A binder for this site on 50S ribosomal protein L29, from Candidatus Peregrinibacteria, had to suit two kinds of chemistry: a helical surface with leucine, isoleucine and cysteine side chains, and many charged groups around them, mostly arginine and lysine. All structures and effects here were computed by structure prediction, and none was measured.

Target sequence: MTKQTSIAELRRMQIKDLLGEIRAQEHTVSKLRLGVKLRKEKDTAKYRGEKRQLARMCTVLAEKQTEELPAQKPGSTVSVSQKSAAKHAHSPSKKS

Starting binder, a 72-residue minibinder with two helices: MSEIERLRMPLYRSIATTNVAAGRARRAGFSPERTERIADRILESLLDVMPRLNRLEDRLDALAARSGGAHQ

The two are predicted to dock like this:
């Protein structure tokens, strides 16, 4: 039984690592798909779940490829989201 | 990187597009049942491409073996 990788984990992966995981998921889906189509695999919910996981992984891949194009700022991402987002939301400001 | 990875990219992109569109339809209030059914049908059609991709990969691998002069 393969534990499904969370969206957060998928988003942390490098594109090359994610491609490898997608290929593994393809194999899983292909095996189940063949079994379901030959009526030898009875757990169609499992097949559907693995298809959904594949779709999530492909969606994350597309997001990463889009991010790669617009603003390729290397290195700073390690903690930047924490610093930027947290400080921007730092307005318990009653000043207005 | 590899020719095979480039051949699979359109499939992955199409799968992603379908999933995003289904998510948008659900957030817009479209019937969840109908949205799921349509998205699943599209995904199944995309998955029918996999055997063709596998055959193409086998042909590319065979060509690479031939250019290496190996006849095993």
């Amino acid at each position: 039984m393969t534990k499904q990788t969370s969206i957060a984990e998928l988003r942390r992966m490098q594109i090359k690592d994610l491609l490898g995981e997608i290929r593994a998921q393809e194999h899983t889906v292909s095996k189940l798909r063949l079994g379901v189509k030959l009526r030898k695999e009875k757990d169609t919910a499992k097949y559907r779940g693995e298809k959904r996981q594949l779709a999530r992984m492909c969606t994350v891949l597309a997001e990463k490829q889009t991010e790669e194009l617009p603003a390729q700022k290397p290195g700073s991402t390690v903690s930047v989201s924490q610093k930027s987002a947290a400080k921007h939301a730092h307005s318990p400001s009653k000043k207005s | 990187m590899s020719e095979i990875e480039r051949l699979r990219m359109p499939l992955y992109r199409s799968i992603a597009t379908t999933n995003v569109a289904a998510g948008r339809a659900r957030r817009a209030g479209f019937s969840p049942e109908r949205t799921e059914r349509i998205a699943d049908r599209i995904l199944e059609s995309l998955l029918d491409v996999m055997p063709r991709l596998n055959r193409l990969e086998d042909r590319l691998d065979a060509l690479a073996a031939r250019s290496g002069g190996a006849h095993q």

Trial 1 changed the binder's Glu5 to Trp, Glu36 to Gln and Met50 to Tyr. Glu5 had no lasting target contact, Glu36 formed a salt bridge with target Arg52, and Met50 lay against target Glu26. Predicted affinity decreased. Trp5 reached target Leu19 and Tyr50 stayed against Glu26, while neutral Gln36 lost the bridge. The cost could not be assigned to any one mutation.

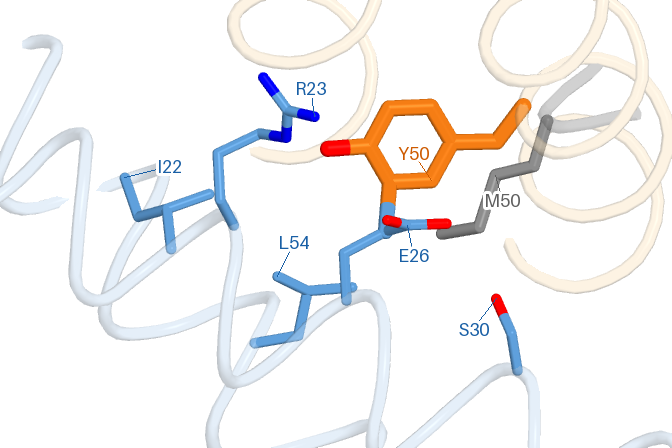
Met50 to Tyr near target Ile22, Arg23, Glu26, Ser30 and Leu54, with the old side chain gray, the new one orange and target residues blue. These views use one predicted model apiece and draw its polar contacts as dashes; a bond that most other predictions lack is treated as absent in the text.

Trial 2 combined Ile4 to Val, Asp40 to Phe and Leu47 to Tyr. Ile4 was off the interface, Asp40 paired with target Lys51, and Leu47 rested against target Arg33 and Lys51. The variant ranked lower. Phe40 only grazed target Arg52. Tyr47 left Arg33, added target Val29 and Leu54 and hydrogen-bonded to the target backbone, while binder Leu43 lost Lys51. The missing charge pair and disturbed packing may have outweighed the gains.

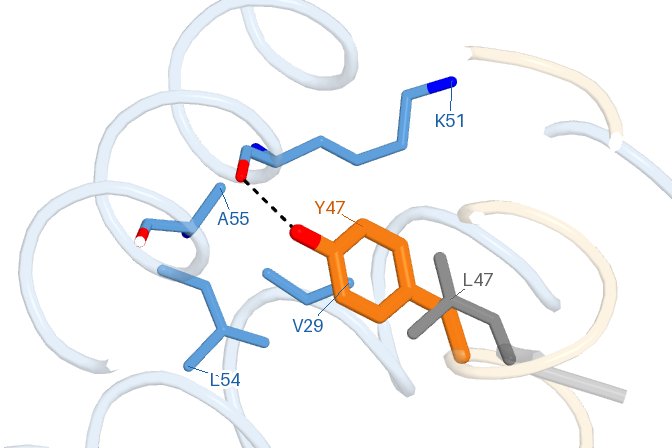
Leu47 to Tyr among target Val29, Lys51, Leu54 and Ala55, with the old binder laid onto the new pose.

Trial 3 made Ile15 to Thr, Val20 to Ala and Glu36 to Val. Ile15 sat against target Ala55 and Cys58, Val20 brushed target Thr59, and Glu36 bridged to Arg52. The predicted effect was strongly negative. Thr15 kept the same neighbors, but the other two contacts vanished. A smaller, more polar residue at 15 may have suited that nonpolar patch poorly, though its share was not isolated.

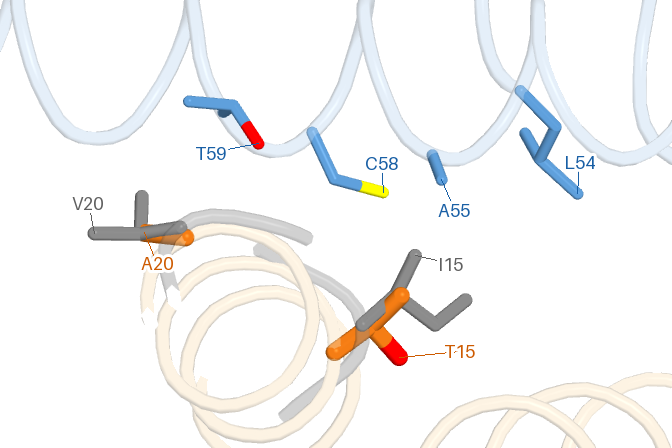
Ile15 to Thr and Val20 to Ala beside target Leu54, Ala55, Cys58 and Thr59.

Trial 4 changed Pro51 to Asp, at a position in the binder's second helix without a regular target partner. This was a better predicted binder and became the best design so far. Asp51 hydrogen-bonded to target Ser30 and took over a salt bridge to target Arg33 from binder Asp48, while binder Asn54 gained a hydrogen bond to target Glu26. These polar contacts may have helped, as may removing a proline from a helix.

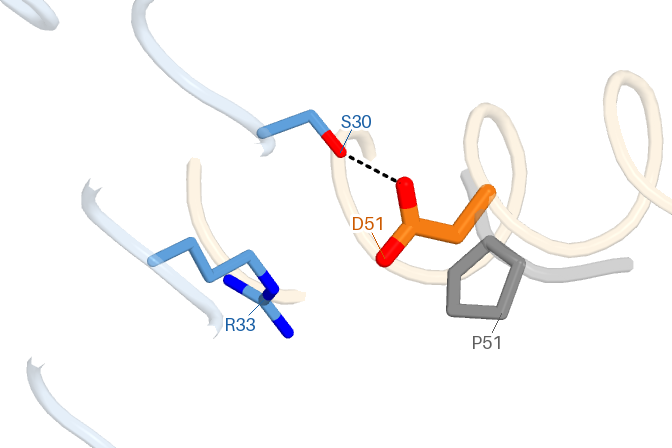
Pro51 to Asp beside target Ser30 and Arg33, with the old binder laid onto the new pose.

With Asp51 carried forward, trial 5 changed Glu44 to Phe. The glutamate formed salt bridges with target Arg33 and Lys51 and a hydrogen bond with target Tyr47. Predicted affinity decreased sharply. The ring lay against Arg33 and Tyr47 but could replace none of those bonds, and binder Tyr12 lost its hydrogen bond to target Glu26. This basic patch apparently needed a carboxylate more than extra packing.

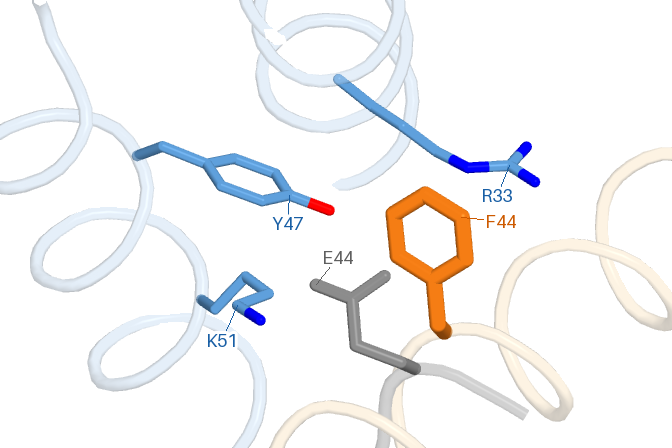
Glu44 to Phe among target Arg33, Tyr47 and Lys51.

Trial 6 tested Ser14 to Ala, a first-helix position that did not engage the target. The ranking was essentially unchanged, and the mutation was not kept. Ala14 also made no contact. The bridge from binder Glu36 to target Arg52 disappeared, which suggested that it contributed little.

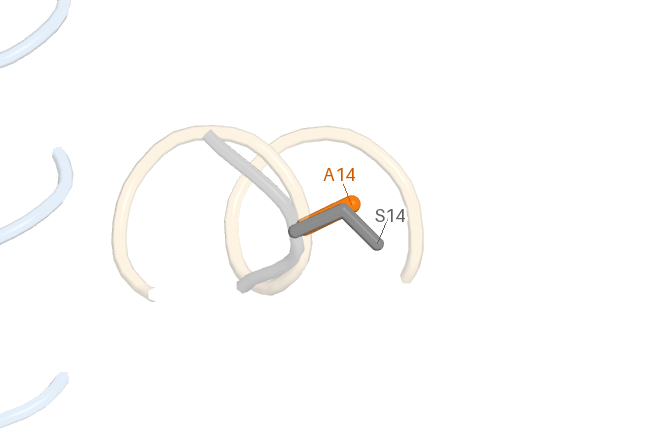
Ser14 to Ala, with no target residue close enough to draw.

Trial 7 brought together Ala16 to Val, Glu36 to Tyr and Glu44 to Asp. Ala16 fitted against target Cys58 and Thr59, Glu36 paired with Arg52, and Glu44 held Arg33, Tyr47 and Lys51. The result was a much poorer predicted binder. Val16 kept its neighbors, but binder Asn19 lost a hydrogen bond to Thr59, and Tyr36 only skimmed Arg52. Asp44 retained just the Lys51 bridge, so the shorter acid may have lacked reach, although the other mutations could have shared the cost.

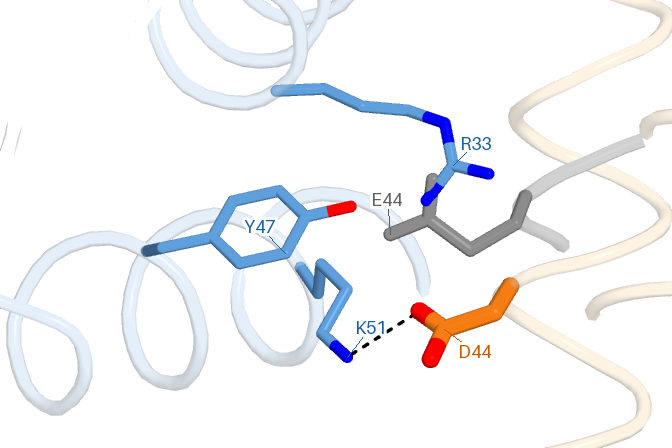
Glu44 to Asp near target Arg33, Tyr47 and Lys51.

Trial 8 introduced Arg13 to Lys, Leu47 to Phe and Val49 to Leu. Arg13 lightly met target Gln65, Leu47 contacted target Val29, Arg33 and Lys51, and Val49 had no partner. The design ranked lower. Contacts at 13 and 49 were unchanged, while Phe47 lay against target Lys51 and Leu54, and binder Leu43 again lost Lys51. As with tyrosine, a ring at 47 may have crowded this spot.

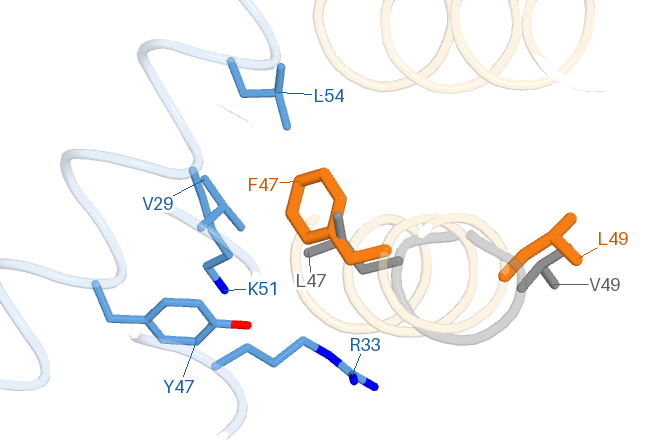
Leu47 to Phe and Val49 to Leu near target Val29, Arg33, Tyr47, Lys51 and Leu54.

Trial 9 comprised Ile15 to Leu, Ala16 to Gly and Glu44 to Ile. The first two residues covered target Ala55, Cys58 and Thr59, and Glu44 bonded to Arg33, Tyr47 and Lys51. The predicted effect was large and negative. Leu15 traded Ala55 for target Leu54, Gly16 made only a backbone hydrogen bond to Thr59, and Ile44 hardly reached Arg33 and Tyr47. Given trial 5, losing the carboxylate was a likely cause, perhaps compounded by glycine's low helix propensity.

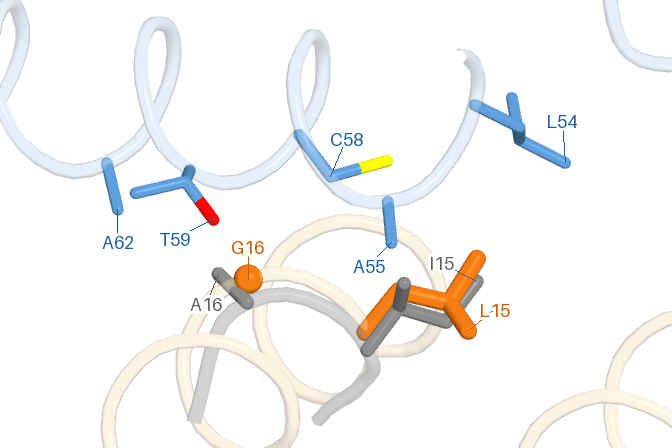
Ile15 to Leu and Ala16 to Gly beside target Leu54, Ala55, Cys58, Thr59 and Ala62.

Trial 10 changed Ser45 to Ala, next to Glu44 but without target contacts of its own. Predicted affinity held level, so the serine stayed. Ala45 was equally uninvolved, suggesting that the hydroxyl was unimportant.

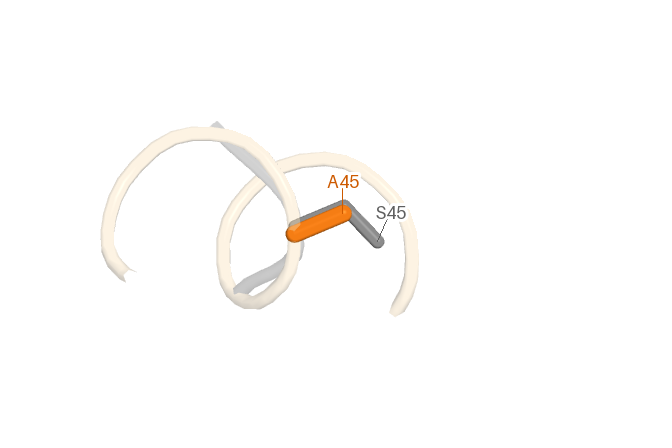
Ser45 to Ala, with no target residue within drawing range.

In trial 11, Arg13 to Tyr replaced a side chain that just reached target Gln65. The predicted effect was neutral, and the mutation was dropped. Tyr13 settled against target Leu61, Ala62 and Gln65 and hydrogen-bonded to Gln65. Added contact at this edge evidently did not ensure a gain.

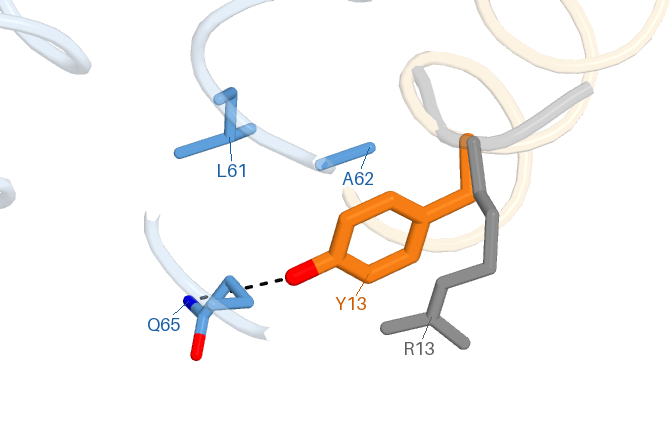
Arg13 to Tyr beside target Leu61, Ala62 and Gln65.

Trial 12 reversed a charge with Arg8 to Glu. The binder's arginine lay against target Arg23 despite their like charges. The variant ranked far lower, and its placement on the target was too uncertain to read contacts from. Repulsion by target Glu26, which Arg8 had paired with in the starting design, was one possible reason.

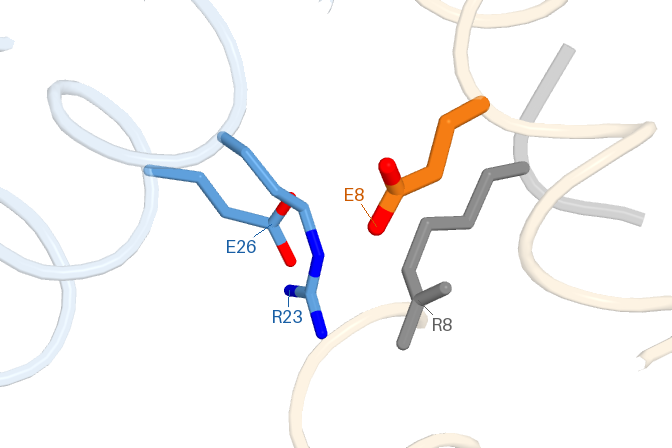
Arg8 to Glu near target Arg23 and Glu26, with the variant laid onto the earlier design's pose.

Trial 13 made Ser67 to Ala, near the binder's C terminus and off the interface. It was an equally good predicted binder and was not adopted. The alanine did not meet the target either.

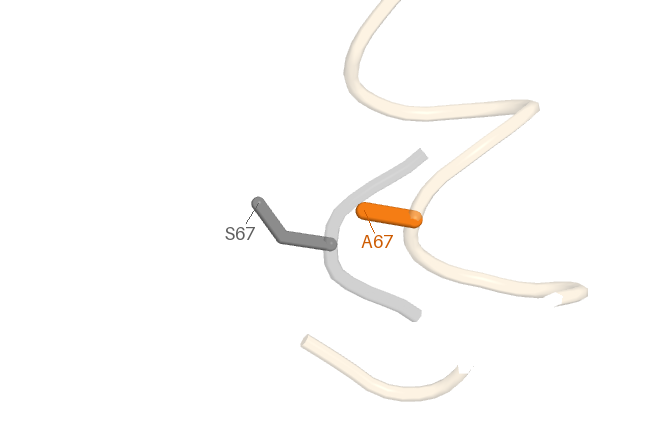
Ser67 to Ala, with no target residue near enough to show.

Trial 14 joined Ile15 to Phe, Asn19 to Ser and Val20 to Ala. Ile15 contacted target Ala55 and Cys58, Asn19 touched Ala55 and hydrogen-bonded to Thr59, and Val20 grazed Thr59. Predicted affinity decreased. Phe15 left Cys58 and reached target Lys51 and Leu54, while Ser19 and Ala20 both lost Thr59. Binder Asp40 and Leu43 also lost Lys51, possibly displaced by the ring.

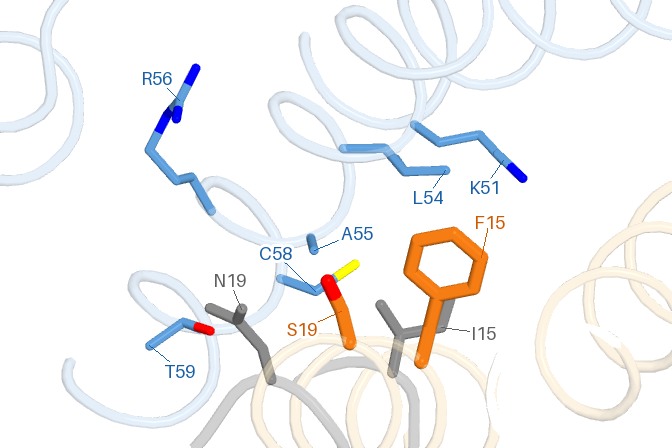
Ile15 to Phe and Asn19 to Ser near target Lys51, Leu54, Ala55, Arg56, Cys58 and Thr59.

Trial 15 changed the binder's Pro10 to Ala, Arg26 to Ile and Ile38 to Arg, none of which held a target contact. The design ranked higher and became the best design so far, with all three mutations kept. The new residues also stayed off the target, so contacts did not explain the gain. Replacing a helical proline may have steadied the fold, but it was not tested alone.

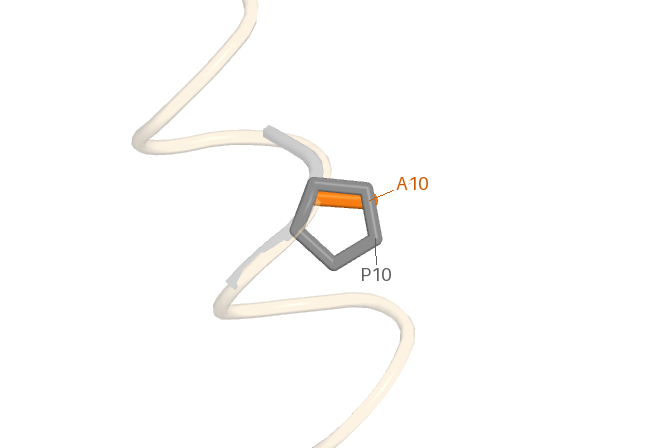
Pro10 to Ala, with no target residue close enough to draw.

Trial 16 revisited Ser14 to Ala on this new background, where the serine still had no target partner. Predicted affinity was about the same, and Ser14 remained. The alanine again added no contact.

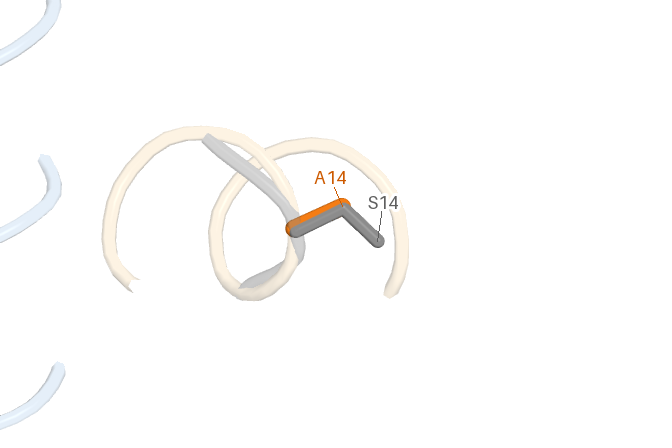
Ser14 to Ala, with no target residue within drawing range.

Trial 17 tested Ala70 to Pro, at a binder position clear of the target. The ranking hardly moved, and the mutation was not retained. Pro70 made no contact, and so near the chain's end it probably had little helix to disrupt.

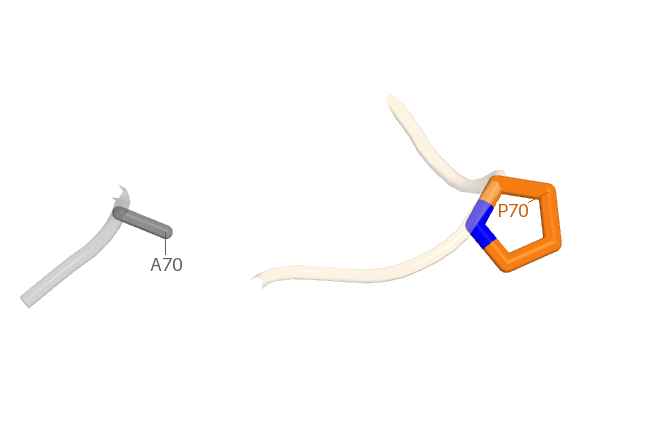
Ala70 to Pro, with the old binder laid onto the new pose and no target residue near enough to show.

The overall best came from trial 15 and carried Pro10 to Ala, Arg26 to Ile, Ile38 to Arg and Pro51 to Asp. It was a far better predicted binder than the start, with a confidently modelled interface. Binder Asn54 kept its hydrogen bond to target Glu26, although Asp51's own contacts did not persist.

Final sequence: MSEIERLRMALYRSIATTNVAAGRAIRAGFSPERTERRADRILESLLDVMDRLNRLEDRLDALAARSGGAHQ

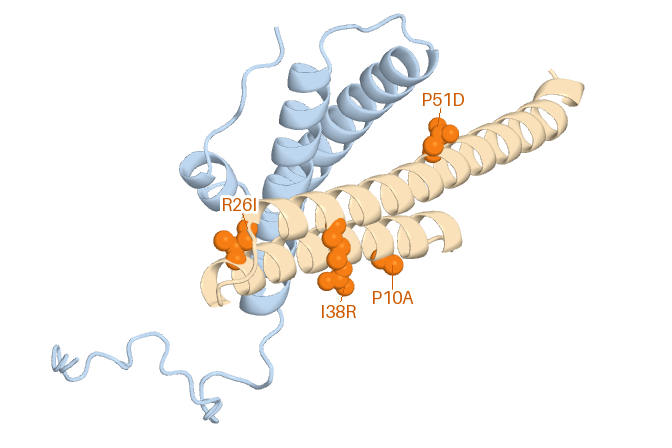
The final complex, with the target pale blue, the binder pale orange and side chains that differ from the start as orange spheres.

The clearest preferences in the predictions were for binder Glu44, a long acid reaching target Arg33, Tyr47 and Lys51, and for Arg8 over an acid near target Arg23 and Glu26. On evidence from combined mutations, they also favored aliphatic Ile15 and small Ala16 over target Ala55, Cys58 and Thr59, Asn19 as a hydrogen-bond partner for Thr59, and acidic Asp40 and nonaromatic Leu47 beside target Lys51. Binder Tyr12, against target Leu19, Ile22, Cys58 and Leu61, was central to the modelled interface but was never varied, nor were Met9 and Leu43. The predictions argued against trading the acids at 40 and 44 for hydrophobic groups and against rings at 15 or 47. Both improvements removed a helical proline, so they may also have favored uninterrupted helices behind these contacts.